Mutating a nanobody against the KH-like domain of Der

The target is the KH-like domain of the GTPase Der from Chlamydia felis.

Target sequence: RKVPTPVVNKTLASALQKHHPQVINGRRLRIYYAIHKTATPFQFLLFINAKSLLTKHYECYLKNTLKTSFNLYGIPFDLEIKEKA

Starting nanobody, numbered sequentially rather than by an antibody scheme: QLQLVESGGGLVQAGGSLRLSCTASGRLLAAGWFRQGPGKEREFVASINLLVGSTYYADSVKGRFTISRDNAKNTLYLQMNSLKSEDTAVYYCAKARWVDLYEGLTDPDDYDVWGKGTRVTVSS

Here is the predicted structure of the unmutated complex.
């Protein structure tokens, strides 16, 4: 099963409005977009501006959002983070 | 190589309307309109995240301008209503380097492909 890219990104966009991205030292975490890279194993790839702006707490928030939205309870899945300057 | 071509500029009276078009030679994930008035720096007008459909506007144009897309024609539009003399500028279509899922991309440095521009003149 593959999640379409627009669906992944609409889900994340909604999550960002509910719990705003953090600002650290005057820099806001920017989340560019995500893709569903593979289904076996279930893997998402997330592009952001800087890993130092992504706290473990906020990363868990994003992972939980994907888990609940795509019914991944009890299914191992991974969220790989990549930086784009 | 991606190319952007603007059209639809011209002379219009204050209070009038004008629609700008921007045709892209390839797929866009996010795009925007900027403008540059005489002696001014290029300023943000509107942007659209084409992946999710979100739109963003500068405060000076909110309620008057609408950015939209015709997917079949790979064309972006800027509908400009209730035009004012301060809207006089060269309008540029631009492709964003990346999308931003939280808010609009308002910095020109977030954009890496630019059209040549189309001139809009609003007369009294």
């Amino acid at each position: 099963r593959k999640v379409p890219t627009p669906v992944v990104n609409k889900t994340l966009a909604s999550a960002l409005q509910k719990h705003h991205p953090q600002v650290i030292n005057g820099r806001r975490l920017r989340i560019y977009y995500a893709i569903h890279k593979t289904a076996t194993p279930f893997q998402f790839l997330l592009f952001i501006n800087a890993k130092s702006l992504l706290t473990k707490h906020y990363e868990c928030y994003l992972k939980n959002t994907l888990k609940t939205s795509f019914n991944l309870y009890g299914i191992p899945f991974d969220l790989e983070i990549k930086e784009k300057a | 190589q991606l190319q952007l071509v603007e059209s639809g500029g011209g002379l219009v009276q204050a209070g009038g309307s004008l629609r700008l078009s921007c045709t892209a030679s390839g797929r866009l994930l996010a795009a925007g309109w900027f403008r540059q008035g005489p002696g001014k720096e290029r300023e943000f007008v509107a942007s659209i995240n084409l992946l999710v459909g979100s739109t963003y506007y500068a405060d000076s144009v909110k309620g008057r301008f609408t950015i939209s897309r015709d997917n079949a024609k790979n064309t972006l539009y800027l509908q400009m209503n209730s035009l004012k003399s301060e809207d006089t500028a060269v309008y540029y279509c631009a492709k964003a380097r990346w999308v931003d899922l939280y808010e609009g991309l308002t910095d020109p440095d977030d954009y890496d492909v630019w059209g040549k521009g189309t001139r809009v003149t609003v007369s009294s």

All structures and effects on binding here are computed, not measured, and reflect how a structure prediction model judges the interface.

Trial 1. What does W98F do, given that the binder's W98 rests against target Y32, Y33 and K84? Prediction: The modelled interface improves, and the mutation is kept. F98 holds on to target Y32 and trades Y33 and K84 for R30, while binder D110 loses its salt bridge to R30. A smaller ring may fit this surface more easily.

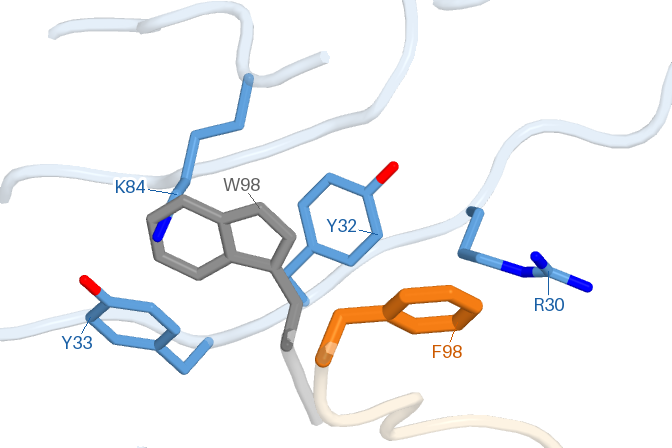
W98F beside target R30, Y32, Y33 and K84, with the old side chain gray, the new one orange and target residues blue. Here and below, any dashes link polar atoms that lie close in one sampled model; the discussion ignores those that don't recur across predictions.

Trial 2. Binder V99 touches target Y32 and Y33, E103 grazes target R28 and R30, and P108 makes no lasting contact. What follows from V99P/E103R/P108E? Prediction: A predicted gain carries all three forward. P99 touches only target Y33, E108 stays clear, and binder D110 regains its salt bridge. Proline may stiffen the loop enough to offset placing R103 near the target's likewise positive R28, but no single mutation can be credited.

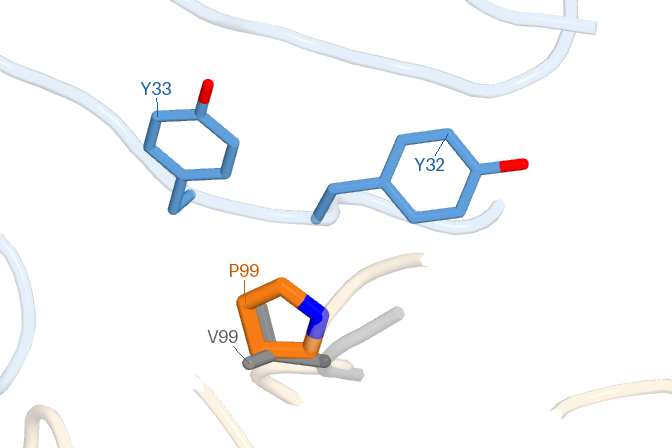
V99P with target Y32 and Y33.

Trial 3. Binder Y102 lies against target L16, Q17, H20 and P21, hydrogen bonding to Q17 and H20, while L105 brushes target R30. How does Y102D/L105E fare? Prediction: The modelled interface deteriorates, so the pair is dropped. D102 still hydrogen bonds to both partners but packs only against target L16, and E105 has no stable contact. Polar bonds apparently cannot replace the ring's broad coverage.

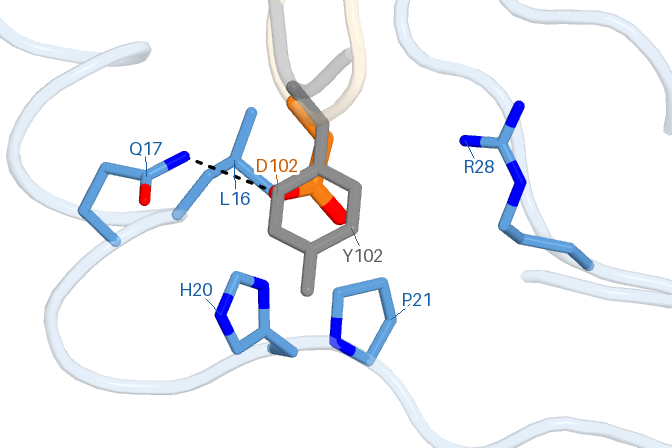
Y102D with target L16, Q17, H20, P21 and R28.

Trial 4. What if F98W/P99V restores two starting residues, where F98 meets target Y32 and K84 and P99 meets target Y33? Prediction: The predicted loss against the best design so far is large. The binder can no longer be placed reliably, so its contacts offer no explanation. A bulkier ring on a looser loop may be poorly tolerated with binder R103 and E108 present.

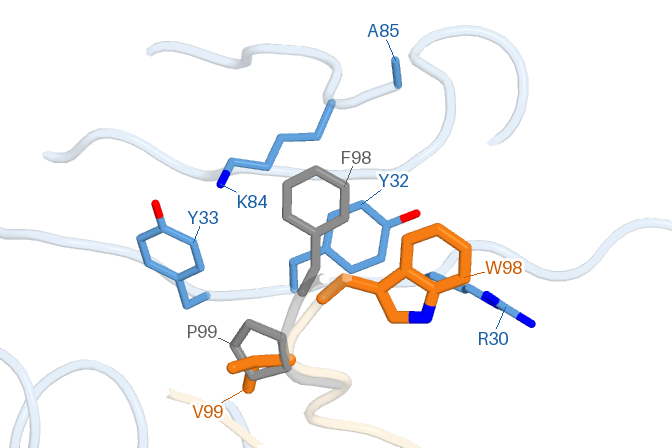
F98W/P99V with target R30, Y32, Y33, K84 and A85.

Trial 5. Binder V52 touches target N9 and K10. Binder L101 nestles among target N9, L12, A13 and Y33, and Y102 covers the patch around target L16. What comes of V52Q/L101V/Y102N? Prediction: The modelled interface deteriorates sharply. Q52 loses target K10, and N102 touches only target L16. V101 retains a backbone hydrogen bond to target I31 but no longer reaches L12 or Y33. Shortening two neighboring loop side chains probably strips away important packing.

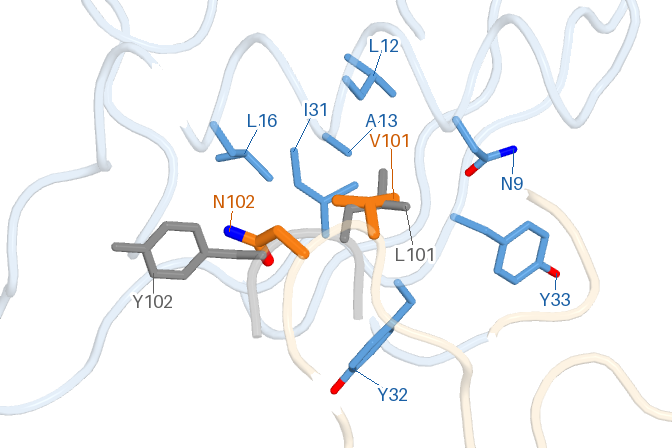
L101V/Y102N with target N9, L12, A13, L16, I31 and Y33.

Trial 6. With L51 on target Y33, V52 on target N9 and K10, and Y102 on its usual patch, what is the effect of L51N/V52T/Y102L? Prediction: The result is a predicted loss. N51 shifts to target N9, and T52 keeps valine's partners. L102 gives up target P21 and the hydrogen bond to H20, and the binder's D110 salt bridge disappears. Leucine may be an incomplete substitute for tyrosine, though the other mutations could contribute.

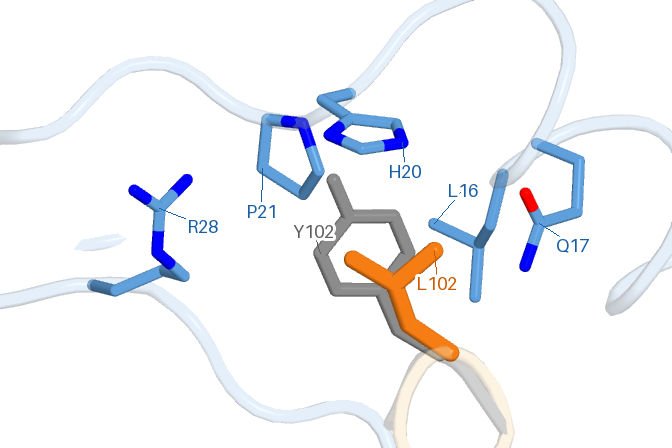
Y102L with target L16, Q17, H20, P21 and R28.

Trial 7. Binder R103 sits near target R28, and binder D110 forms a salt bridge with target R30. Does R103E/D110Y change anything? Prediction: The modelled interface is essentially unchanged, and the pair is not adopted. E103 forms a salt bridge with target R28, while Y110 leans on R30 without a countercharge. One ion pair gained may cancel one lost.

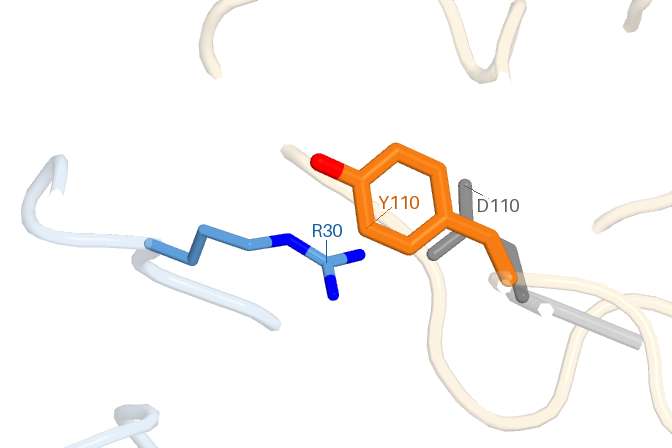
D110Y with target R30.

Trial 8. How does L29Y/F98I/Y102F turn out, when binder L29 touches target Y33, F98 touches target Y32 and K84, and Y102 hydrogen bonds to target Q17 and H20? Prediction: A large predicted loss follows. Y29 leaves the interface, although I98 picks up target Y33. F102 covers the tyrosine's patch without either hydrogen bond, and binder D100 loses its salt bridge to target R30. The missing polar links are a plausible cause.

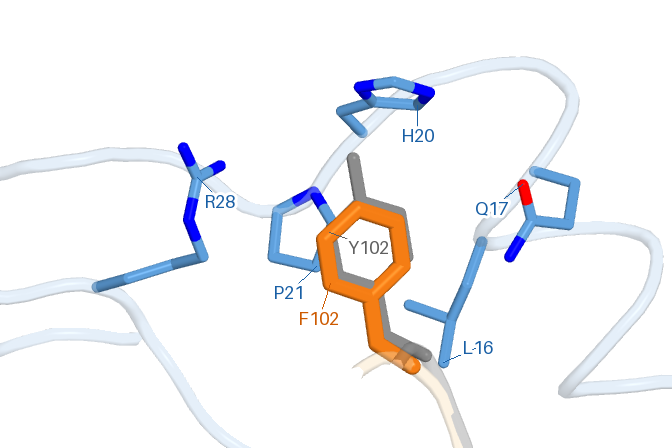
Y102F with target L16, Q17, H20, P21 and R28.

Trial 9. Binder D100 pairs with target R30, while binder L29 and F98 together cover target Y32, Y33 and K84. What about L29A/F98I/D100E? Prediction: The modelled interface deteriorates greatly. E100 bridges to both target R28 and R30, and I98 reaches target Y33, but binder positions 29, 99 and 101 all lose that tyrosine. Extra charge pairing seems unable to offset the disturbed packing. As in trial 8, the effects of F98I and of replacing L29 cannot be separated.

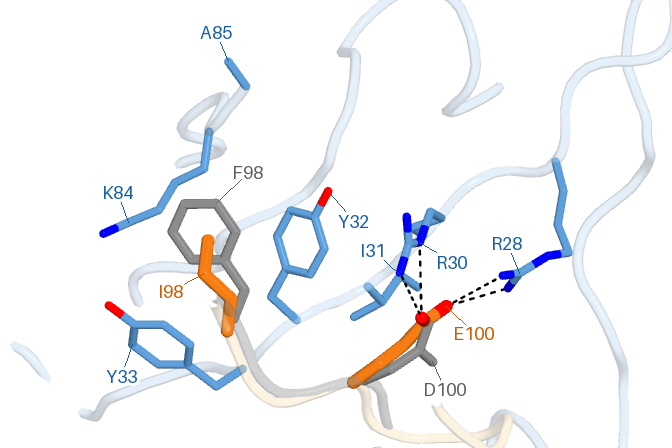
F98I/D100E with target R28, R30, Y32, Y33 and K84.

Trial 10. What happens when D100W/Y102F/D110W replaces both aspartates paired with target R30 and the tyrosine bonded to target H20? Prediction: There is a large predicted loss, and no dependable binding arrangement emerges. Two bulky, neutral rings probably suit the target's arginine less well than carboxylates do, and the missing tyrosine hydroxyl may add to the cost.

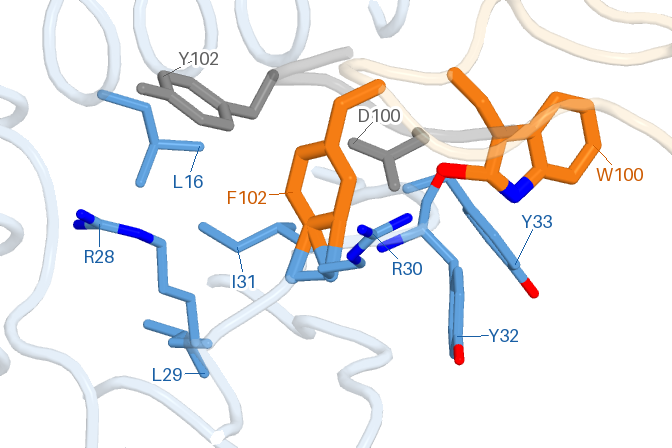
D100W/Y102F with target L16, R28, R30, Y32 and Y33.

Trial 11. Binder F98 contacts target Y32 and K84, and P99 contacts target Y33. Where does F98R/P99L lead? Prediction: The modelled interface deteriorates slightly. Both new residues make backbone hydrogen bonds to target R30 and preserve the earlier packing, and R98 also bonds to the backbone of target A85. Its positive charge near target K84, or the loss of proline's rigidity, may outweigh these additions.

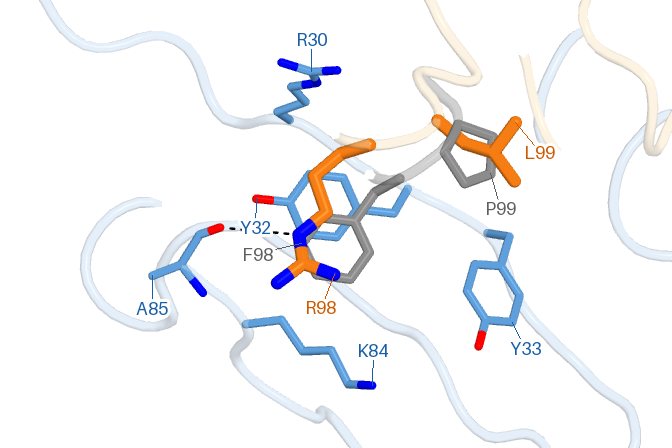
F98R/P99L with target R30, Y32, Y33, K84 and A85.

Trial 12. What does L51M/L101N do to a binder whose L51 touches target Y33 and whose L101 sits among target N9, L12, A13 and Y33? Prediction: The predicted loss is large, and the binder's position becomes uncertain. The likelier culprit is polar asparagine in a mostly nonpolar site, though it is not tested alone.

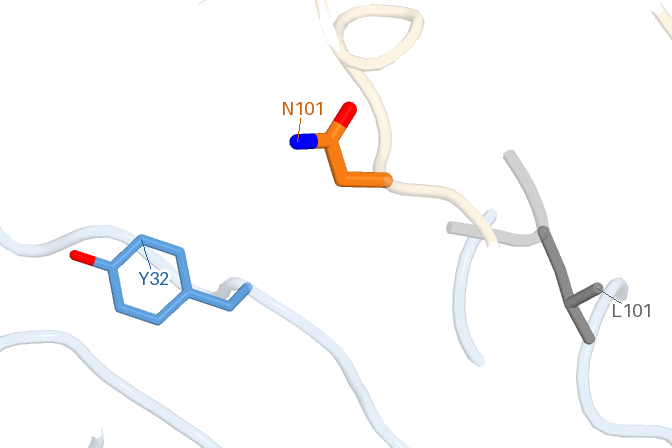
L101N with target Y32, the old binder overlaid on the new pose.

Trial 13. Binder V52 lies on the target helix at N9 and K10, and F98 lies on target Y32 and K84. How does V52I/F98L compare? Prediction: A slight predicted gain makes this the best design so far. Both new residues keep the same partners, so the contacts do not explain the difference. A subtly better hydrophobic fit is possible.

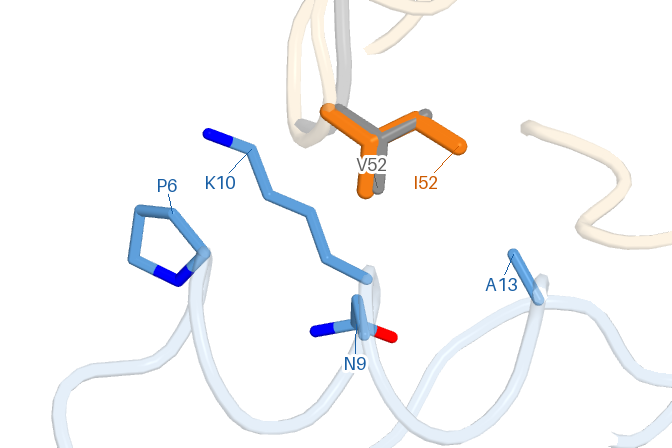
V52I with target P6, N9, K10 and A13.

Trial 14. Binder L51 touches target Y33, and L101 now contacts target N9, L12, A13, I31 and Y33. What results from L51Y/L101W? Prediction: The modelled interface deteriorates severely, leaving no trustworthy placement of the binder. The space between the target's helix and strand may be too tight for tryptophan, and Y51 could add crowding.

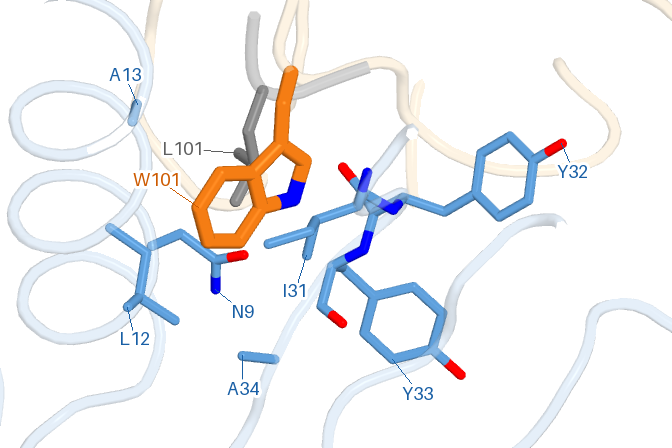
L101W with target N9, L12, A13, I31 and Y33.

Trial 15. What does Y102N do alone, when Y102 spans target L16, Q17, H20, P21 and R28? Prediction: It brings a predicted loss. N102 finds hydrogen bonds to the backbone of target L29 and I31, but loses those to Q17 and H20 and packs only against L16. This isolates the tyrosine's contribution, which probably comes from combining a broad ring with hydrogen bonding.

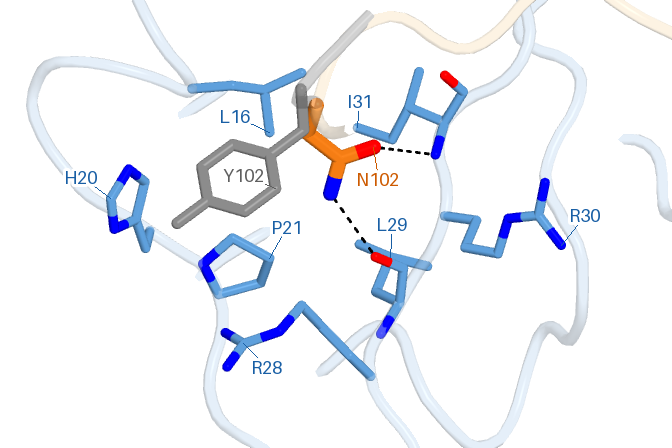
Y102N with target L16, H20, P21, R28, L29 and I31.

Trial 16. Binder I52 rests on target N9 and K10. Does reverting it with I52V matter? Prediction: The modelled interface holds about level, and I52 stays. Valine touches the same two residues, so the extra carbon appears to add little. This hints that the slight gain in trial 13 owes more to F98L.

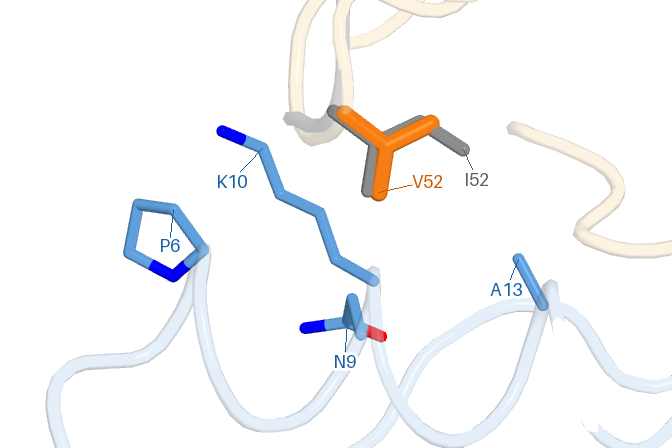
I52V with target P6, N9, K10 and A13.

Trial 17. With L51 against target Y33 and Y102 across target L16, Q17, H20, P21 and R28, how does L51F/Y102I fare? Prediction: The outcome is a large predicted loss. F51 adds target T5, but I102 packs only against target L16 and P21 and loses the hydrogen bond to H20. A short, branched side chain probably cannot cover this patch, though F51 may share the blame.

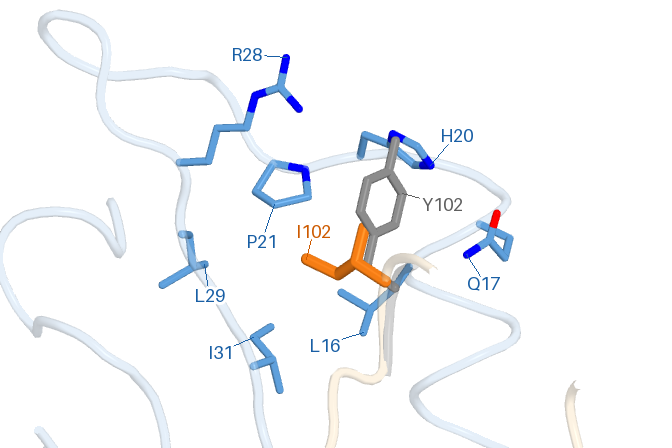
Y102I with target L16, Q17, H20, P21 and R28.

The best design overall comes from trial 13 and differs from the start by V52I/W98L/V99P/E103R/P108E. Its interface is confidently modelled, with a large predicted gain over the starting nanobody.

Final sequence: QLQLVESGGGLVQAGGSLRLSCTASGRLLAAGWFRQGPGKEREFVASINLLIGSTYYADSVKGRFTISRDNAKNTLYLQMNSLKSEDTAVYYCAKARLPDLYRGLTDEDDYDVWGKGTRVTVSS

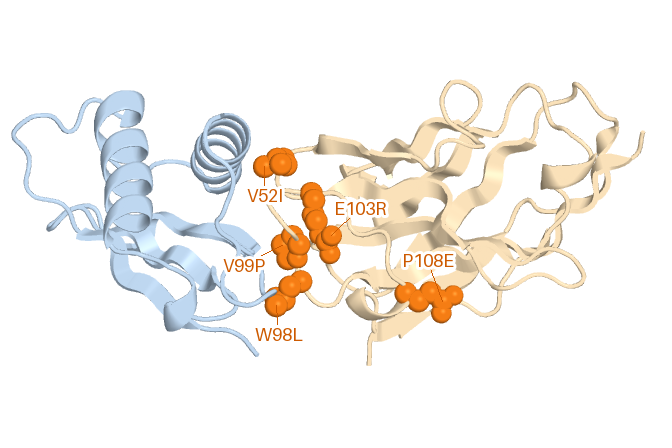
The whole final complex, with the target pale blue, the binder pale orange and side chains that differ from the start as orange spheres.

What does this target want from a binder? The predictions favor an interface centered on binder L101 and Y102. Leucine fits between the target's helix and Y33 while its backbone bonds to target I31. Tyrosine covers target L16, Q17, H20, P21 and R28 and hydrogen bonds to Q17 and H20. Every design replacing either residue shows a predicted loss, although only Y102N is tested alone.

Around this core, the predictions favor leucine or phenylalanine over tryptophan at binder position 98, against target Y32 and K84, and either valine or isoleucine at 52, against target N9 and K10. With less certainty, because the mutations come in groups, they favor proline at 99, leucines at 29 and 51 near target Y33, and aspartate at 100 facing target R30. Binder D110 also pairs with R30, but can be traded away alongside R103E with little change. The predictions argue against smaller, polar or much bulkier residues at 101, against removing the ring or hydroxyl at 102, and against adding salt bridges or hydrogen bonds at the expense of packing.